The target is a thiol-disulfide isomerase, or thioredoxin, from Natronoarchaeaceae. Its binding site takes in the active-site motif and neighbouring loops, and the binder is a 92-residue minibinder.

Target sequence: MTVTLKDFYADWCGPCKTQDPILEEIEEEWEDRFDLEKVNVDEQQDIANEYQVRSLPTLIVENEDGIVERFVGVTQREDIEDALESAGA

Starting binder sequence: SEYENMSDEEIIKLGMKILLELGFLKEYVENGSIPLKSDFEEKLSNMDEEQIDFLKYAVLLMIEYYPEYADAFEMYYDILDDLKEDVKKRNQ

Backbone model:
Amino acid sequence: MTVTLKDFYADWCGPCKTQDPILEEIEEEWEDRFDLEKVNVDEQQDIANEYQVRSLPTLIVENEDGIVERFVGVTQREDIEDALESAGA
Amino acid sequence: SEYENMSDEEIIKLGMKILLELGFLKEYVENGSIPLKSDFEEKLSNMDEEQIDFLKYAVLLMIEYYPEYADAFEMYYDILDDLKEDVKKRNQ
Repeated sequence: MTVTLKDFYADWCGPCKTQDPILEEIEEEWEDRFDLEKVNVDEQQDIANEYQVRSLPTLIVENEDGIVERFVGVTQREDIEDALESAGA
Repeated sequence: SEYENMSDEEIIKLGMKILLELGFLKEYVENGSIPLKSDFEEKLSNMDEEQIDFLKYAVLLMIEYYPEYADAFEMYYDILDDLKEDVKKRNQ
């Protein structure tokens, strides 16, 4: 099962900067267990619209079967890790 | 204009009321999130340059008086600054 964590952000988004180190820690410890995809909503508006992203940061955990979990706002490590496990990571 | 004789406290109070009505402050405090720029533009579409400048000044005062919320206020200032250009185009 390929597991992707999409991180929807913008350069002007202060809370996104709070989210970044949390994601970096997870990526370091989980290594190749999932793919981190960073989506800049100002550059990739079509993707943000497709996923119906209206607020930042938004994290979406998905696998080949579809979206597993959606988080709006700064999300703590435990919740993200639980979603990654649920997706099959 | 109606803003010229307001004290710092009156400016901050009105500015916070406006930010709360727009949903900026509530969403940040409750969720640690902010709406997309396009949603801000829709909510701000009937403001003029004077009102935008007032909010920008109010946010600077909020940073000075409430530094524990500075991250949110700095973000709002940047958003207002970006959107002021759209208002300028509308007034040309």

At the start, a binder loop makes backbone hydrogen bonds to the target's Arg54, Leu56 and Val74, while binder helices meet the target's Trp12, Pro15 and Ser55. All structures and outcomes here come from computational prediction, not measurement. Each variant is built from and compared with the baseline, the best design so far.

Would the Y28F/L36D variant be predicted to bind better or worse than the starting design? Worse, so both edits are dropped. The binder's helical Tyr28 rests on target Pro15, and its loop residue Leu36 lies against target Arg54 and Leu56. One edit removes a hydroxyl and the other puts a charge in place of a hydrophobic side chain. The variant cannot be placed reliably on the target, and this comparison does not separate the two edits.

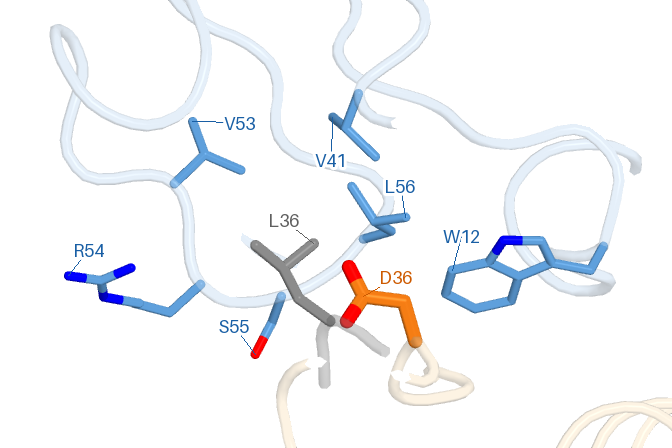
L36D overlaid on the earlier pose, with the old side chain gray, the new one orange and target residues including Arg54 and Leu56 blue. Only one of the repeated predictions is pictured each time, with dashes for its possible hydrogen bonds; the discussion ignores those that don't recur across predictions.

Should M75S be avoided? No, it boosts predicted binding and joins the baseline. In the binder's fifth helix, Met75 leans on target Pro15, whereas serine hydrogen-bonds to the backbone of target Trp12 and Gly14. Binder Asp71 also gains contact with Pro15, although binder Gly32 loses its backbone bond to target Val74. A small hydroxyl-bearing side chain probably suits the exposed peptide groups here better than a long nonpolar one.

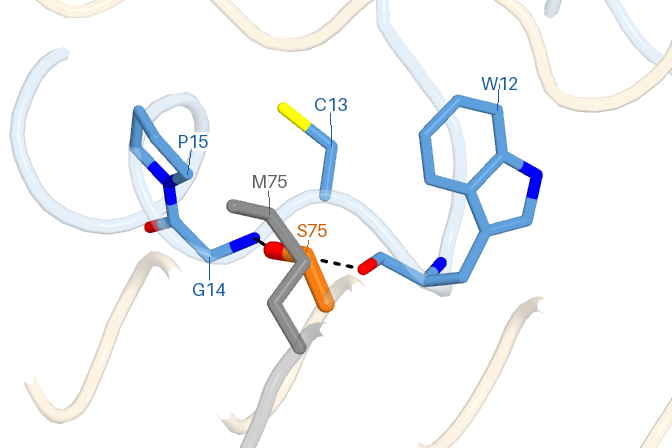
M75S beside target Trp12, Cys13, Gly14 and Pro15.

Is L36D alone expected to leave the target more firmly bound? No, far less firmly, and the baseline stays. Binder Leu36 combines a backbone hydrogen bond to target Arg54 with packing against Arg54 and Leu56; with aspartate, no dependable binding arrangement emerges. A nearby arginine might seem to invite an acid, but its long stem also offers a nonpolar surface, which leucine probably covers better.

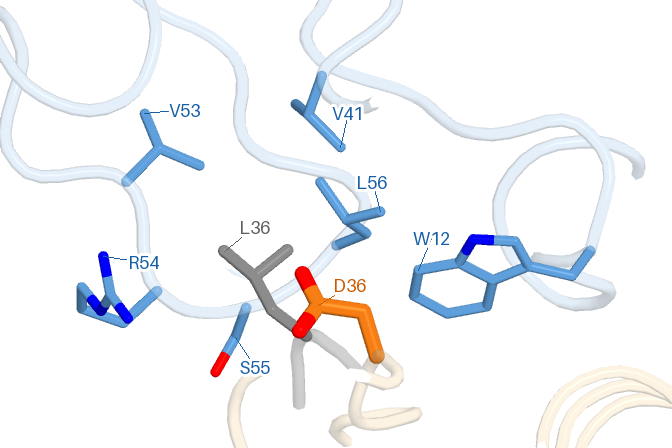
L36D overlaid on the earlier pose, near target Val41, Arg54 and Leu56.

Is L36P harmful or helpful to the modelled complex? Very harmful, so Leu36 stays. The binder again lacks a reliable position on the target. Proline is nonpolar, but it has less reach than leucine, restricts the loop and has no backbone NH. It may therefore disrupt both the packing on target Leu56 and the backbone pairing with target Arg54.

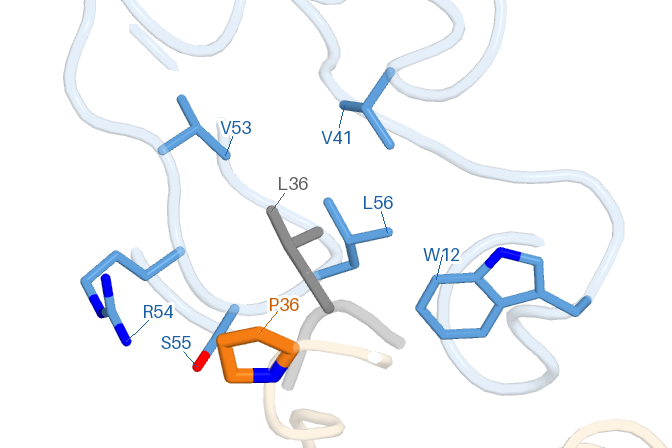
L36P near target Val41, Arg54, Ser55 and Leu56.

Is it true that I34V/E41I would impair recognition of the target? No, predicted recognition improves, and both edits are kept. In the binder loop, Val34 preserves isoleucine's contacts with target Trp12 and Pro15 and its backbone bond to Leu56, while adding contact with Cys13. Binder Gly32 regains its bond to target Val74, and Ser75 settles against target Trp12. The smaller branched side chain may fit more snugly, but the edit at binder position 41, in the third helix, could contribute despite making no lasting target contact.

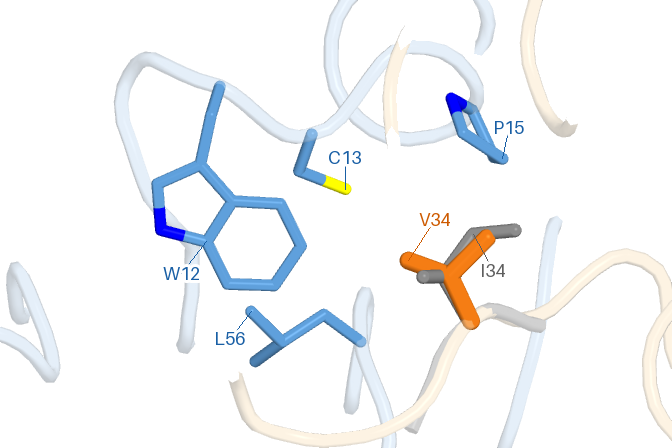
I34V among target Trp12, Cys13, Pro15 and Leu56.

Would E27I/Y28H/V34I/K37A be expected to bind better or worse than the baseline? Far worse, and none of these edits is kept. In the baseline, binder Glu27 hydrogen-bonds to target Ser55, Tyr28 meets target Pro15, and Val34 and Lys37 both touch target Trp12. Isoleucine cannot make glutamate's side-chain bond, histidine offers a smaller, more polar ring, and alanine lacks lysine's long stem. With no trustworthy model of the bound variant, the loss cannot be assigned to any one edit.

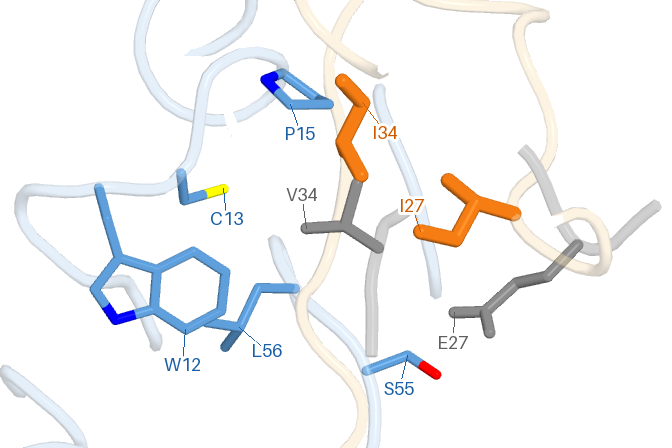
V34I and E27I overlaid on the earlier pose, near target Trp12, Pro15, Ser55 and Leu56.

Should L36K be avoided? Yes, predicted binding drops sharply, and the baseline is unchanged. Binder Leu36 now nestles among target Val41, Arg54 and Leu56, whereas the lysine variant has no convincing placement. Since both positive and negative replacements fare badly, this patch seems to need a hydrophobic side chain.

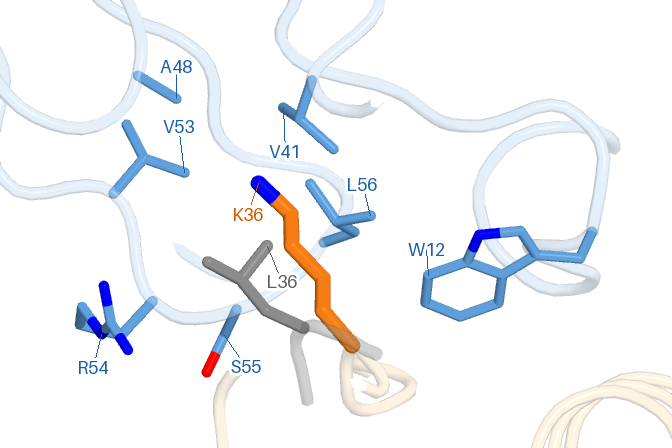
L36K overlaid on the earlier pose, near target Val41, Val53, Arg54 and Leu56.

Does V34E leave the target more firmly bound in the prediction? No, much less firmly, so valine remains. Binder Glu34 keeps the backbone bond to target Leu56 and the contact with Pro15, but loses valine's packing on Trp12 and Cys13. A new contact between binder Phe40 and target Trp12 does not compensate. The carboxylate is probably costly to shield from water in such nonpolar surroundings.

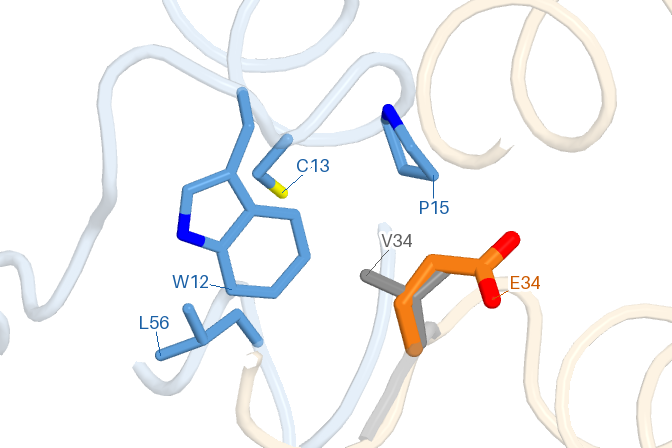
V34E among target Trp12, Cys13, Pro15 and Leu56.

Is G32N predicted to harm or help the complex? It harms it, and the variant is set aside. In the binder loop, asparagine keeps glycine's backbone bond to target Val74 and adds packing there, while binder Asn31 also bonds to Val74. However, binder Asp71 and Asp78 lose their respective contacts with target Pro15 and Trp12. The gain at the loop may come at the expense of the fifth helix.

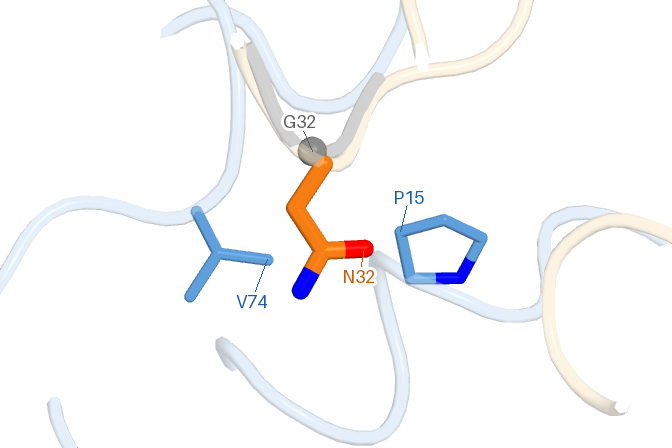
G32N with target Pro15 and Val74.

D78L would impair recognition of the target: true? Not true; computed recognition improves, and the edit enters the baseline. Position 78, in the binder's fifth helix, lies against target Trp12 before and after, but leucine is probably a better partner for the indole ring than a charged aspartate. Meanwhile, binder Val34 trades its packing on target Cys13 for packing on Leu56.

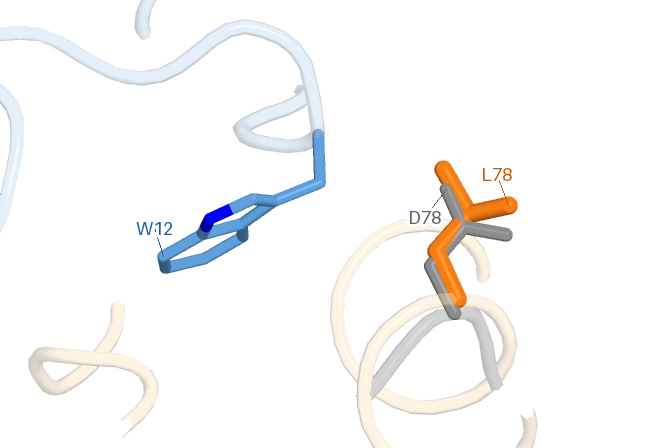
D78L beside target Trp12.

Would G32N/S38K bind better or worse than the baseline, as modelled? Worse, so neither edit is retained. Binder Asn32 again adds packing to the backbone bond with target Val74, and Val34 recovers contact with target Cys13. In the binder's third helix, Ser38 has no stable partner on the target, and lysine only grazes target Asn49. These contacts do not explain the decline.

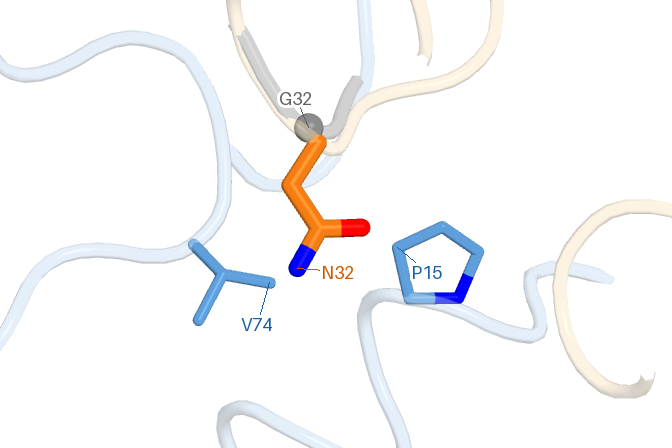
G32N, from the G32N/S38K variant, with target Pro15 and Val74.

Is S1P/G32N a combination to avoid? Yes, predicted binding falls steeply, and the baseline holds. The binder's first residue does not engage the target as serine or proline. Binder Asn32 adds packing on target Val74 and Asn31 gains a backbone bond to it, while Val34 shifts its packing from target Leu56 to Cys13. Such modest changes leave the size of the loss unexplained.

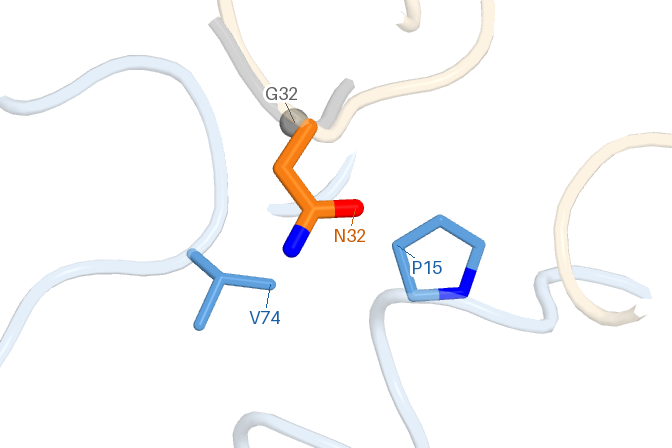
G32N, from the S1P/G32N variant, with target Pro15 and Val74.

Might E27Q/G32N/N46D/V59F hold the target more firmly than the baseline does? Yes, it is predicted to, and all four edits carry forward. Binder Gln27 keeps glutamate's hydrogen bond to target Ser55 without the charge, Asn32 adds its packing on target Val74, and Val34 regains target Cys13. Binder positions 46, in a loop, and 59, in the fourth helix, have no persistent target contact before or after. Given the earlier G32N results, the accompanying edits probably offset or accommodate it, though none is tested alone.

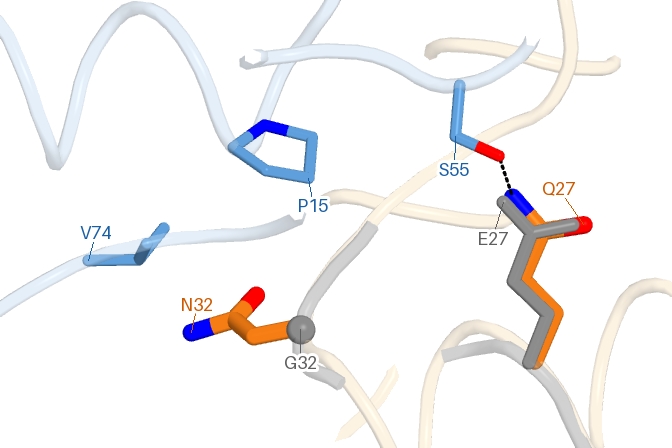
G32N and E27Q with target Pro15, Ser55 and Val74.

Is N32M/P35H harmful or helpful to the predicted complex? Very harmful, and both edits are discarded. Binder Met32 still touches target Val74 but loses asparagine's backbone bond, and Leu36 loses its backbone bond to target Arg54. Binder position 35 only brushes target Trp12, Arg54 and Ser55 as either residue. Proline may hold the loop in shape for backbone pairing, although methionine could equally be responsible.

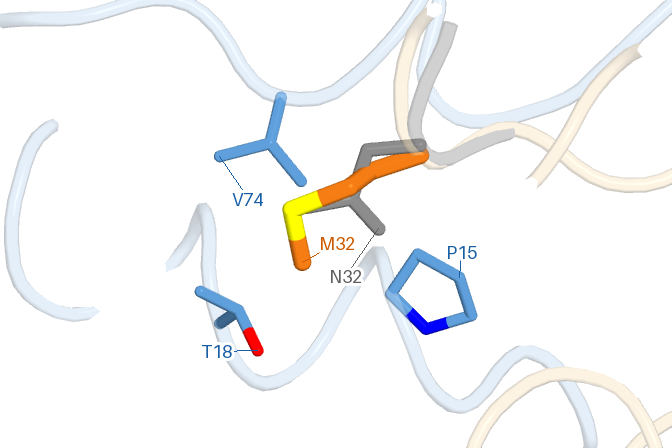
N32M with target Pro15, Thr18 and Val74.

Is it true that L44V/D86E would weaken recognition? No, recognition is predicted to improve, and this variant becomes the baseline. The edits shorten a hydrophobic side chain in the binder's third helix and lengthen an acidic one in its fifth, neither in sustained contact with the target before or after. Binder Asn31 gains packing on target Gly73. The benefit is presumably indirect and cannot be credited to either edit alone.

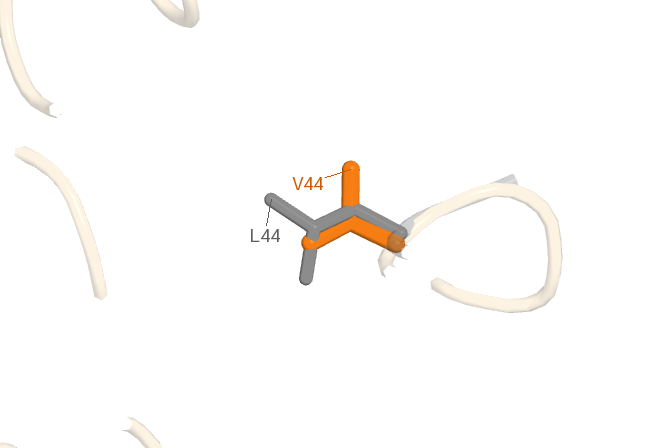
L44V, with no target residue near enough to be drawn.

Would D71T be predicted to bind better or worse than the baseline? Neither; it is about the same, and aspartate stays. At this position in the binder's fifth helix, both side chains sit against target Gly14 and Pro15, suggesting that the contact does not depend on a negative charge.

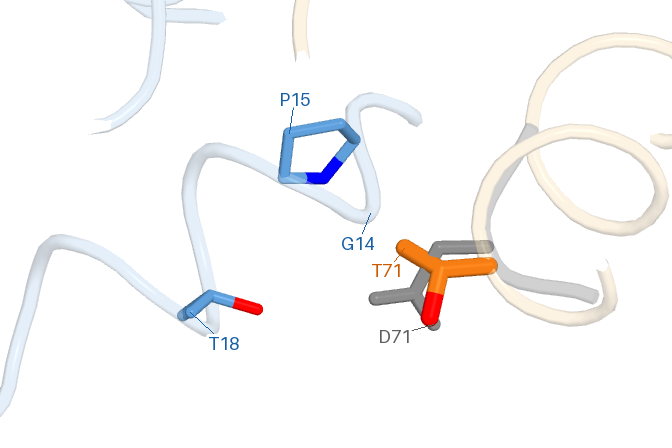
D71T beside target Gly14, Pro15 and Thr18.

The best design overall carries E27Q/G32N/I34V/E41I/L44V/N46D/V59F/M75S/D78L/D86E. Its interface is modelled with confidence, and it is predicted to bind far better than the starting design.

Final binder sequence: SEYENMSDEEIIKLGMKILLELGFLKQYVENNSVPLKSDFIEKVSDMDEEQIDFLKYAFLLMIEYYPEYADAFESYYLILDDLKEEVKKRNQ

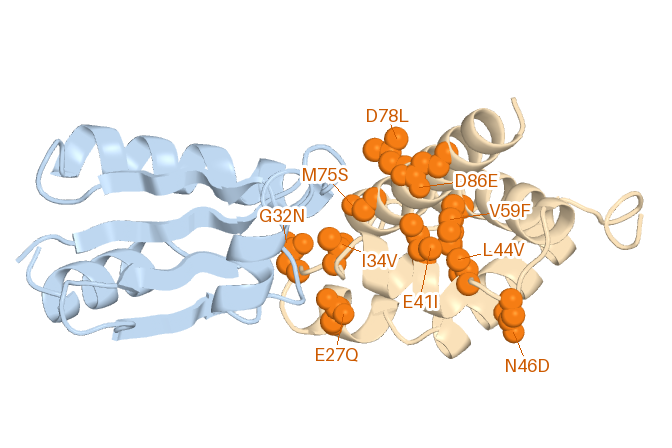
The whole final complex, with the target pale blue, the binder pale orange and side chains that differ from the start as orange spheres.

Against this target, the predictions favor a binder loop whose backbone pairs with target Val74 through positions 31 and 32, with Leu56 through position 34, and with Arg54 through position 36. They favor a branched hydrophobic residue such as valine at 34 and leucine at 36. In the binder's fifth helix, they favor a small hydrogen-bonding serine at 75 and nonpolar leucine at 78, which joins Ile79 against target Trp12; position 71 accepts aspartate or threonine. Around this core, the best model has binder Gln27 bonding to target Ser55, Tyr28 covering target Pro15, and Lys37 and Asp39 forming salt bridges with target Asp42 and Arg54, respectively, though these contributions are not isolated.

The predictions disfavor a charge or proline at binder position 36, glutamate at 34, and the combinations N32M/P35H and E27I/Y28H/V34I/K37A. Asparagine at 32 depends on its context: it adds contact with the target, yet comes out ahead only alongside E27Q/N46D/V59F.